Student: The target is a DUF721 domain-containing protein from Gammaproteobacteria, possibly just one domain of it: MSFIKLKTILHSKGNDTLDSLLQRVKDIQRLQHIVMESFDRETASHIVGCNIDDGGKLIILCDSGSWQSKIRFSQETVLNHVRKKYPFVTFCEVKVSMKSMKKNVQP

The starting binder is a nanobody, numbered sequentially: QVQLQESGGGLVQAGGSLRLSCAASGSVSSTDIMGWYRQAPGKQREFVAISTEDELKYAGSVKGRFTISRDNAKNTVYLQMNSLEPEDTAVYYCNVQQDGRMYWGQGTQVTVSA

Backbone model:
Amino acid sequence: MSFIKLKTILHSKGNDTLDSLLQRVKDIQRLQHIVMESFDRETASHIVGCNIDDGGKLIILCDSGSWQSKIRFSQETVLNHVRKKYPFVTFCEVKVSMKSMKKNVQP
Amino acid sequence: QVQLQESGGGLVQAGGSLRLSCAASGSVSSTDIMGWYRQAPGKQREFVAISTEDELKYAGSVKGRFTISRDNAKNTVYLQMNSLEPEDTAVYYCNVQQDGRMYWGQGTQVTVSA
Repeated sequence: MSFIKLKTILHSKGNDTLDSLLQRVKDIQRLQHIVMESFDRETASHIVGCNIDDGGKLIILCDSGSWQSKIRFSQETVLNHVRKKYPFVTFCEVKVSMKSMKKNVQP
Repeated sequence: QVQLQESGGGLVQAGGSLRLSCAASGSVSSTDIMGWYRQAPGKQREFVAISTEDELKYAGSVKGRFTISRDNAKNTVYLQMNSLEPEDTAVYYCNVQQDGRMYWGQGTQVTVSA
């Protein structure tokens, strides 16, 4: 889920500047890079998005249920790596992207 | 090894204030990360505030109402909670992060009545 949608930005009303929007995009890109560094190249290629919610939960989006299971197996390692930059993060949830479910129709 | 002792919880009316304290024992330095988390009944433990060597960070839901502060000489972290709302009712946990390890206190109950 991209956080650059205008609806998401508008509810942050008191700090809604262009610089704030650009920084949020950079933060999400940096987070995804950090998460991908916890995996080999093949596994990392199946990570399609990352975010941290207000309560400190790391959300990882991947493209299929089999990759969801593989990534979930390593989630403590991922959390330890992410906490080096985002020390408030304590939990991880791995989800399958809705877009990726459409493409995963082959036998 | 780090041991944590929270204090200052209790029952308070909405709009009131409480100050939580957490004393850390063992080998804790000014570069270690100290913070507060909370867990309401039926919910996941959530981030409230942290103090690093360089900055303070708050959850959006408490920003402007809660203040984290730290006394490095005493290895103690505080959480000043103002304008308390019933939704702040939770067990509040002290946390220390040292070399990638997370240490937790036993928690202190905060109950905010309407």

Where does it sit?

Tutor: Every structure and outcome here is computed, not measured. The nanobody surrounds a target loop carrying Pro87, Phe88, Thr90 and Phe91. Its Ile33 and Ile50 lie against Pro87, while Phe47, Ile50 and Lys57 meet Phe88. Its Tyr37, Gln97 and Phe47 hydrogen-bond to the backbone of target Phe88, Pro87 and Gly55, respectively.

Student: What does K57Y/G100T do in the first round?

Tutor: It is predicted to be harmless but no better, so the starting design remains the current lead. In CDR2, Tyr57 covers target Pro87 as well as the Phe88 that lysine reached. In CDR3, Thr100 rests on target Asn80, which glycine only grazed. The extra contact brings no evident gain.

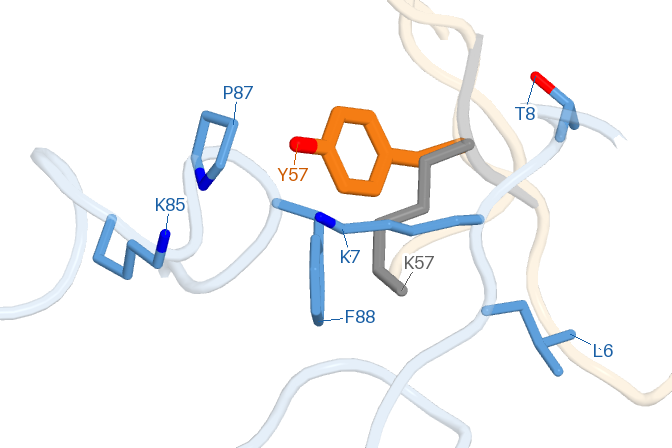
K57Y near target Pro87 and Phe88, with the old binder overlaid on the new pose, the old side chain gray, the new one orange and target residues blue. Only one of the repeated predictions is pictured each time, with dashes for its possible hydrogen bonds; a bond that most other predictions lack is treated as absent in the text.

Student: And I50S/T52S/K57R?

Tutor: That is expected to hurt badly, and no reliable pose emerges. Of these CDR2 residues, Ile50 covered target Pro87 and Phe88, Thr52 brushed Pro87, and Lys57 met Phe88. Small, polar Ser50 plausibly leaves those rings uncovered, though the replacements cannot be judged separately.

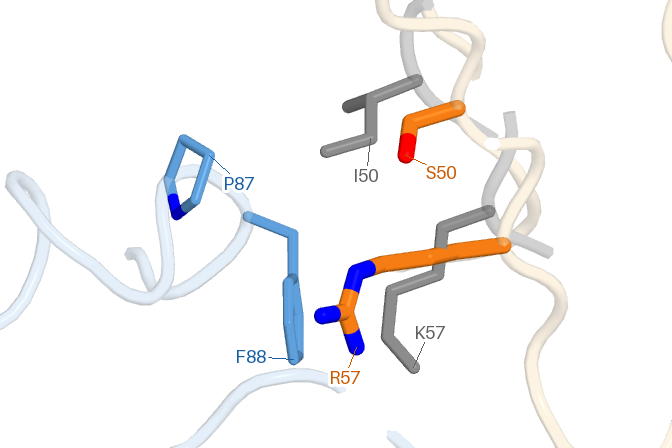
K57R and I50S with target Pro87 and Phe88.

Student: What about I50T/Q97M?

Tutor: This is expected to be a far weaker binder, with no dependable placement. Threonine makes position 50 more polar, and methionine lacks the amide with which CDR3's Gln97 bonded to the target's Pro87 backbone. Either could matter.

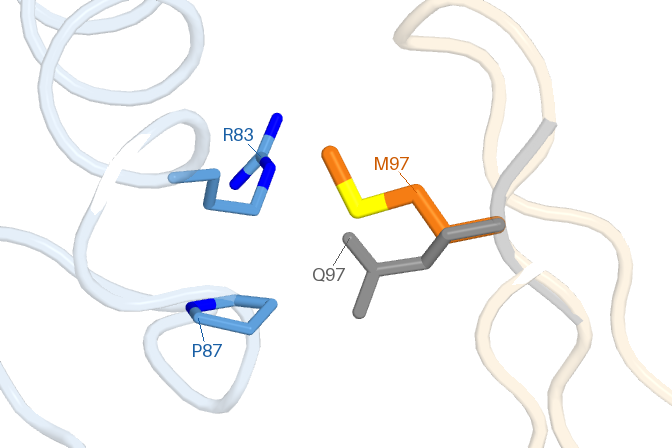
Q97M near target Arg83 and Pro87, with the variant laid onto the earlier pose.

Student: Suppose we take Q97L/M102S.

Tutor: It is predicted to impair binding severely, again leaving the pose uncertain. Leucine cannot make Gln97's side-chain hydrogen bond either, and serine is probably too short to replace CDR3's Met102 against target Arg83 and Thr90.

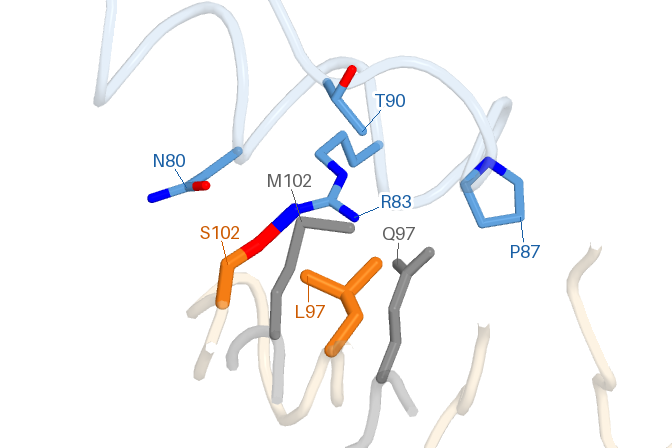
Q97L and M102S with target Arg83, Pro87 and Thr90.

Student: How does I50L/M102L fare?

Tutor: The modelled interface improves, and this becomes the current lead. The partners are unchanged: Leu50 lies on target Pro87 and Phe88, and Leu102 on Arg83 and Thr90. Both positions stay hydrophobic, so a better fit of shape is plausible, but the contacts do not show why.

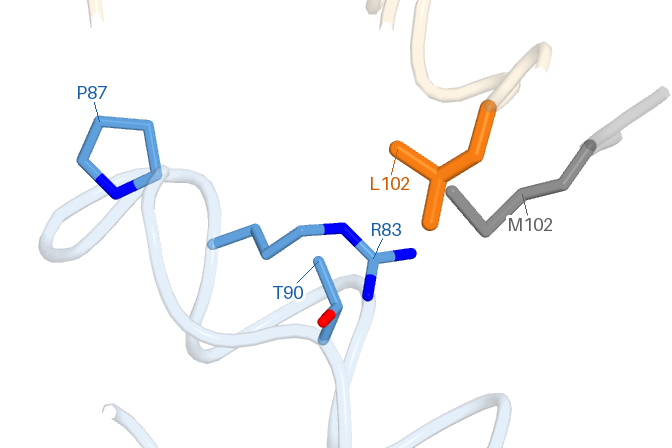
M102L with target Arg83, Pro87 and Thr90.

Student: What happens with I33L/L102M?

Tutor: The pair is expected to hurt, so the lead stands. Leu33 in CDR1 still meets target Pro87, and Met102 still meets Arg83 and Thr90. Elsewhere, binder Phe47 gains contact with target Gly55 and binder Ser61 bonds to target Asp54, while binder Gln44 loses its hydrogen bond to the target's Lys57. These mixed changes offer no clear explanation.

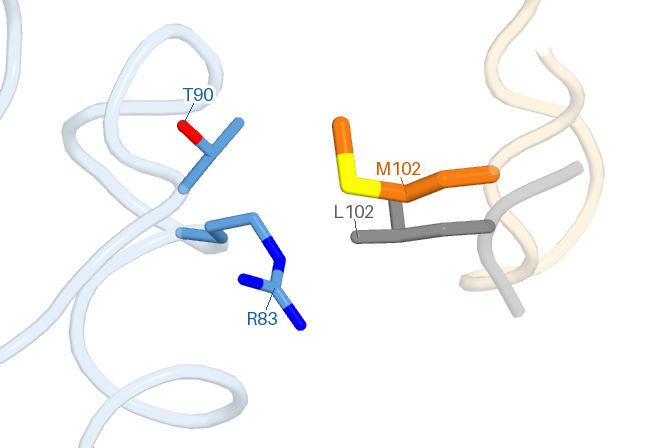
L102M with target Arg83 and Thr90.

Student: And Y58N/G100N?

Tutor: It is predicted to be very harmful, with no trustworthy pose. CDR2's Tyr58 had no stable target contact, and Gly100 only skimmed target Asn80 and Arg83, so lost contacts do not explain it. The binder's own loop shapes may be disturbed.

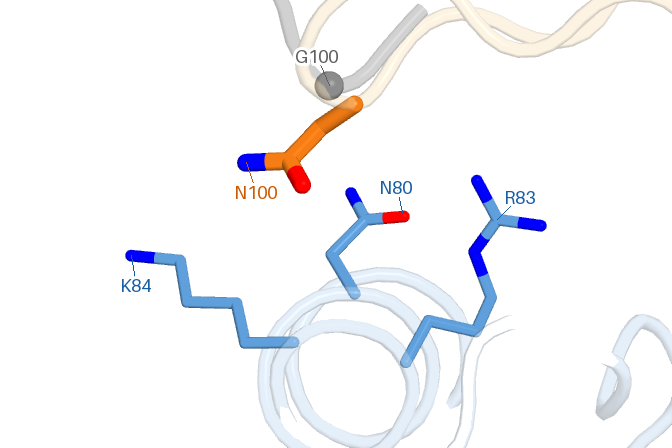
G100N with target Asn80, Arg83 and Lys84.

Student: What does K57Y/A59N give?

Tutor: It is expected to help, and takes over as the current lead. Neither old CDR2 residue held a steady contact in the previous lead. Now the pose shifts: Tyr57 lays its ring against target Pro87 and Phe88, Asn59 hydrogen-bonds to the target's Asp54 backbone, and binder Gln44 settles against target Lys57. Tyr57 brought no gain in round one, which hints at Asn59, but the other residues differed then.

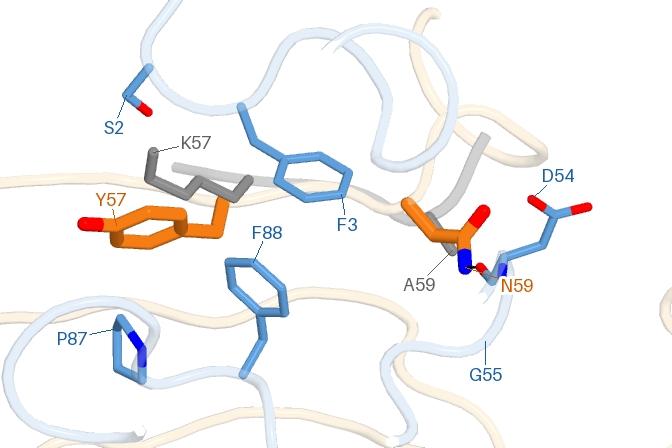
K57Y and A59N with target Asp54, Gly55, Pro87 and Phe88.

Student: How about L56D/L102Q?

Tutor: The modelled interface deteriorates sharply as the pose moves. CDR2's Leu56 had a backbone hydrogen bond to target Ser2, whereas Asp56 only grazes Ile4 and Lys5. Gln102 keeps target Thr90 but loses Arg83. Both replacements exchange a hydrophobic side chain for a polar one, which may be the cost.

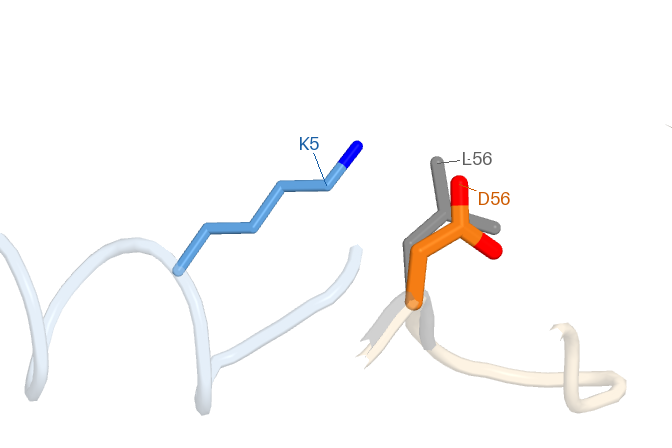
L56D near target Lys5, with the old binder laid onto the new pose.

Student: And I33L/L56F?

Tutor: The pair is predicted to leave binding about the same, and is not kept. Leu33 sits more fully on target Pro87 than isoleucine did, while Phe56 loses the bond to Ser2 and finds no steady partner. The effects may cancel, or both may be small.

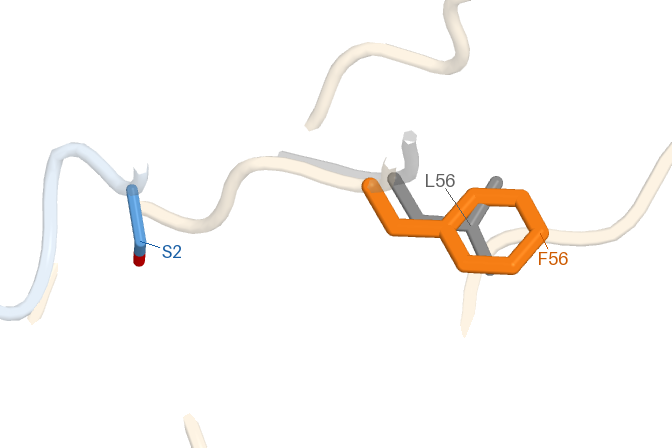
L56F with target Ser2.

Student: What follows from T52F/Y58I?

Tutor: It is predicted to impair binding. Thr52 rested on target Pro87, but in the shifted pose Phe52 has no lasting contact, perhaps because its ring is too large there. Ile58 merely brushes target Thr8, little more than tyrosine offered.

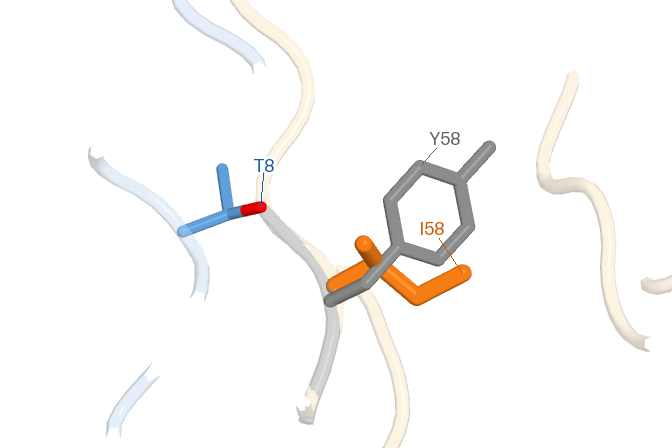
Y58I near target Thr8, with the old binder laid onto the new pose.

Student: What about Y58W/G100S/L102W?

Tutor: That is expected to be a much weaker binder. Trp58 gains target Leu6, Trp102 adds Val89 to Arg83 and Thr90, and Ser100 stays marginal near Glu76 and Asn80. But the pose shifts, parting framework Gln44 and Arg45 from target Lys57 and Phe91. The bulky rings may gain local contact at the expense of overall fit.

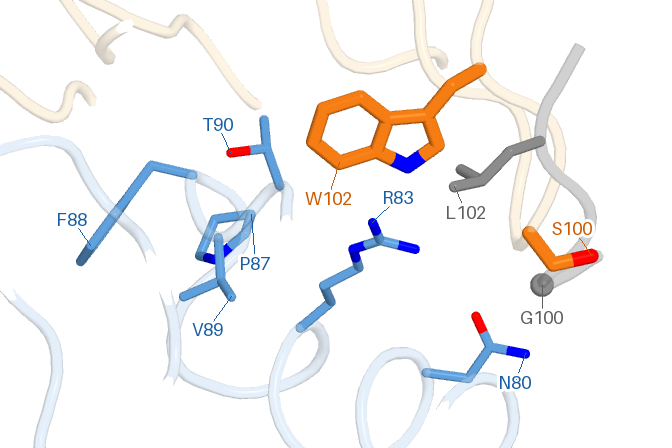
L102W and G100S with target Asn80, Arg83, Val89 and Thr90.

Student: And I33R/Y58K/G100S?

Tutor: It is predicted to improve binding, making it the current lead. Where Ile33 only grazed target Pro87, Arg33 lies against it and reaches far enough to hydrogen-bond to the Arg83 backbone. Unlike the unengaged Tyr58, Lys58 rests on target Leu6 and pairs backbone to backbone with Lys7 and Ile9, as neighbouring strands do in a sheet. Ser100 stays peripheral, like the glycine. Arg33 and Lys58 look the likelier contributors, though neither is isolated.

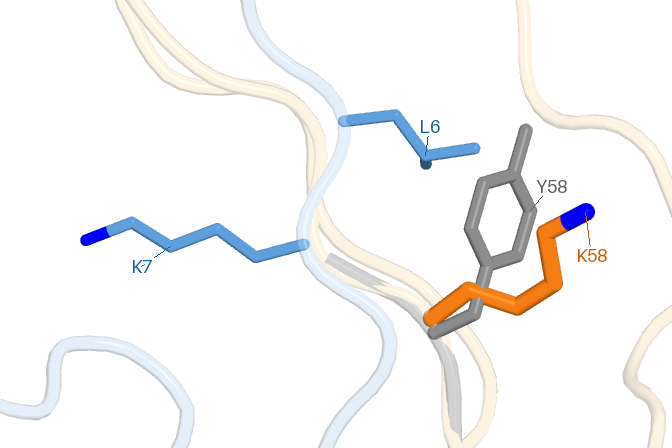
Y58K with target Leu6 and Lys7, the old binder laid onto the new pose.

Student: What does E55D/N59I do?

Tutor: It is expected to hurt greatly. In the lead, CDR2's Glu55 forms a salt bridge with target Lys7. Aspartate keeps the charge but loses the contact, probably through shorter reach. Asn59 touched target Leu10 and bonded to the Asp54 backbone, whereas Ile59, lacking an amide, only skims Asp54 and Gly55.

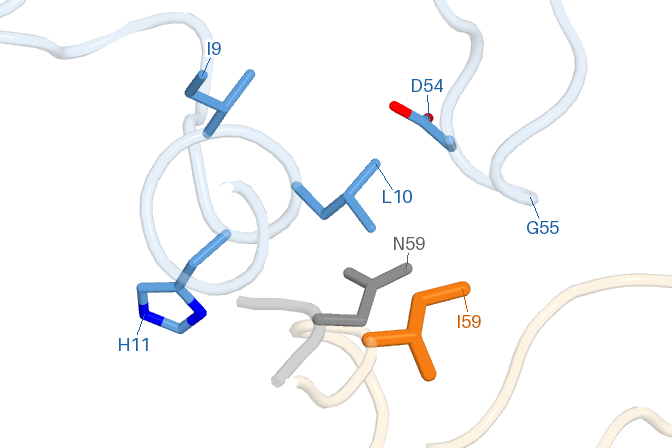
N59I with target Leu10, Asp54 and Gly55.

Student: And L50S/N59I?

Tutor: This is predicted to be severely harmful, and no reliable pose remains. Serine removes Leu50's hydrophobic cover for target Pro87 and Phe88, while isoleucine again removes Asn59's amide. Each has appeared in another poor combination, so the blame cannot be divided.

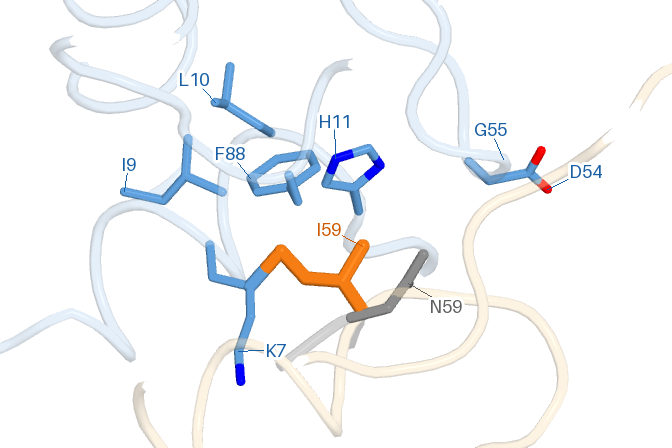
N59I with target Ile9, Leu10, Asp54 and Gly55.

Student: How does L50W/L56Y turn out?

Tutor: It is expected to be a far weaker binder, with no settled placement. Tryptophan may overcrowd target Pro87 and Phe88. Leu56 in this lead nestles against target Ile4 and Leu6, its backbone paired with Lys5 and Lys7, and tyrosine may not fit. Phenylalanine seemed tolerated there, but before that pairing existed.

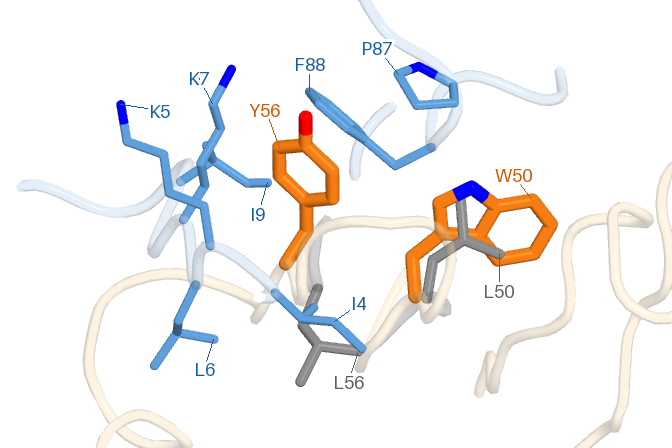
L56Y and L50W near target Ile4, Leu6, Pro87 and Phe88, with the variant laid onto the earlier pose.

Student: What about R33H/L56I/N95T?

Tutor: The modelled interface deteriorates greatly. The shorter His33 loses the bond to target Arg83 and only grazes Pro87. Ile56 holds none of leucine's strand contacts, perhaps because it branches closer to the backbone. In CDR3, Thr95 gives up asparagine's faint contact with target Thr90, and Leu102 comes away from Arg83.

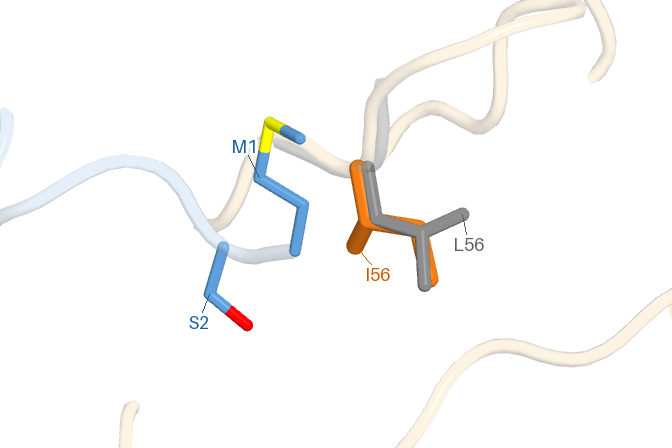
L56I near target Met1 and Ser2, with the old binder laid onto the new pose.

Student: Which design comes out best overall?

Tutor: The one from round thirteen, carrying I33R/I50L/K57Y/Y58K/A59N/G100S/M102L. It has a confidently modelled interface and is expected to be a far stronger binder than the start.

Its sequence is: QVQLQESGGGLVQAGGSLRLSCAASGSVSSTDRMGWYRQAPGKQREFVALSTEDELYKNGSVKGRFTISRDNAKNTVYLQMNSLEPEDTAVYYCNVQQDSRLYWGQGTQVTVSA

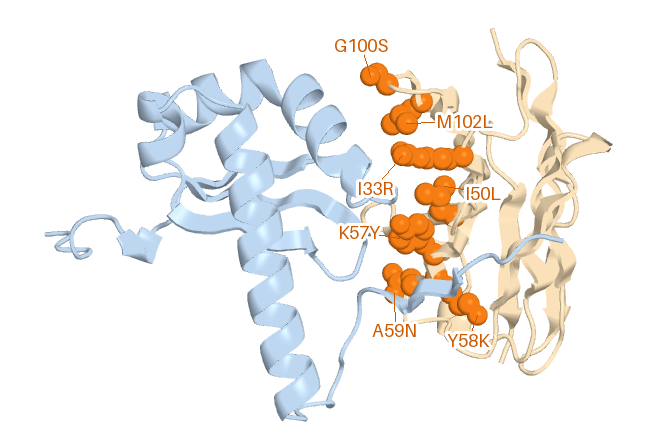
The whole final complex, with the target pale blue, the binder pale orange and side chains that differ from the start as orange spheres.

Student: So what does this target want from a binder?

Tutor: The predictions favor covering target Pro87 and Phe88 with a medium hydrophobic side chain at binder position 50, best leucine, with Phe47, Thr52 and Tyr57 around it. They favor Leu102 against target Arg83 and Thr90, and hydrogen-bond donors that reach the target backbone: Arg33, Tyr37, Asn59 and Gln97. Framework Gln44, Arg45 and Trp104 add contact with target Lys57, Phe91 and Thr90.

They also favor CDR2 pairing with the target's strand from Lys5 to Ile9, with Leu56 and Lys58 against Leu6 and Glu55 reaching Lys7.

The changes to avoid, all inferred from combined replacements, are polar or very bulky residues at 50 and 102, a large ring at 52, loss of the amide at 59 or 97, shorter side chains in place of Arg33 or Glu55, and replacing Leu56 once the strands pair.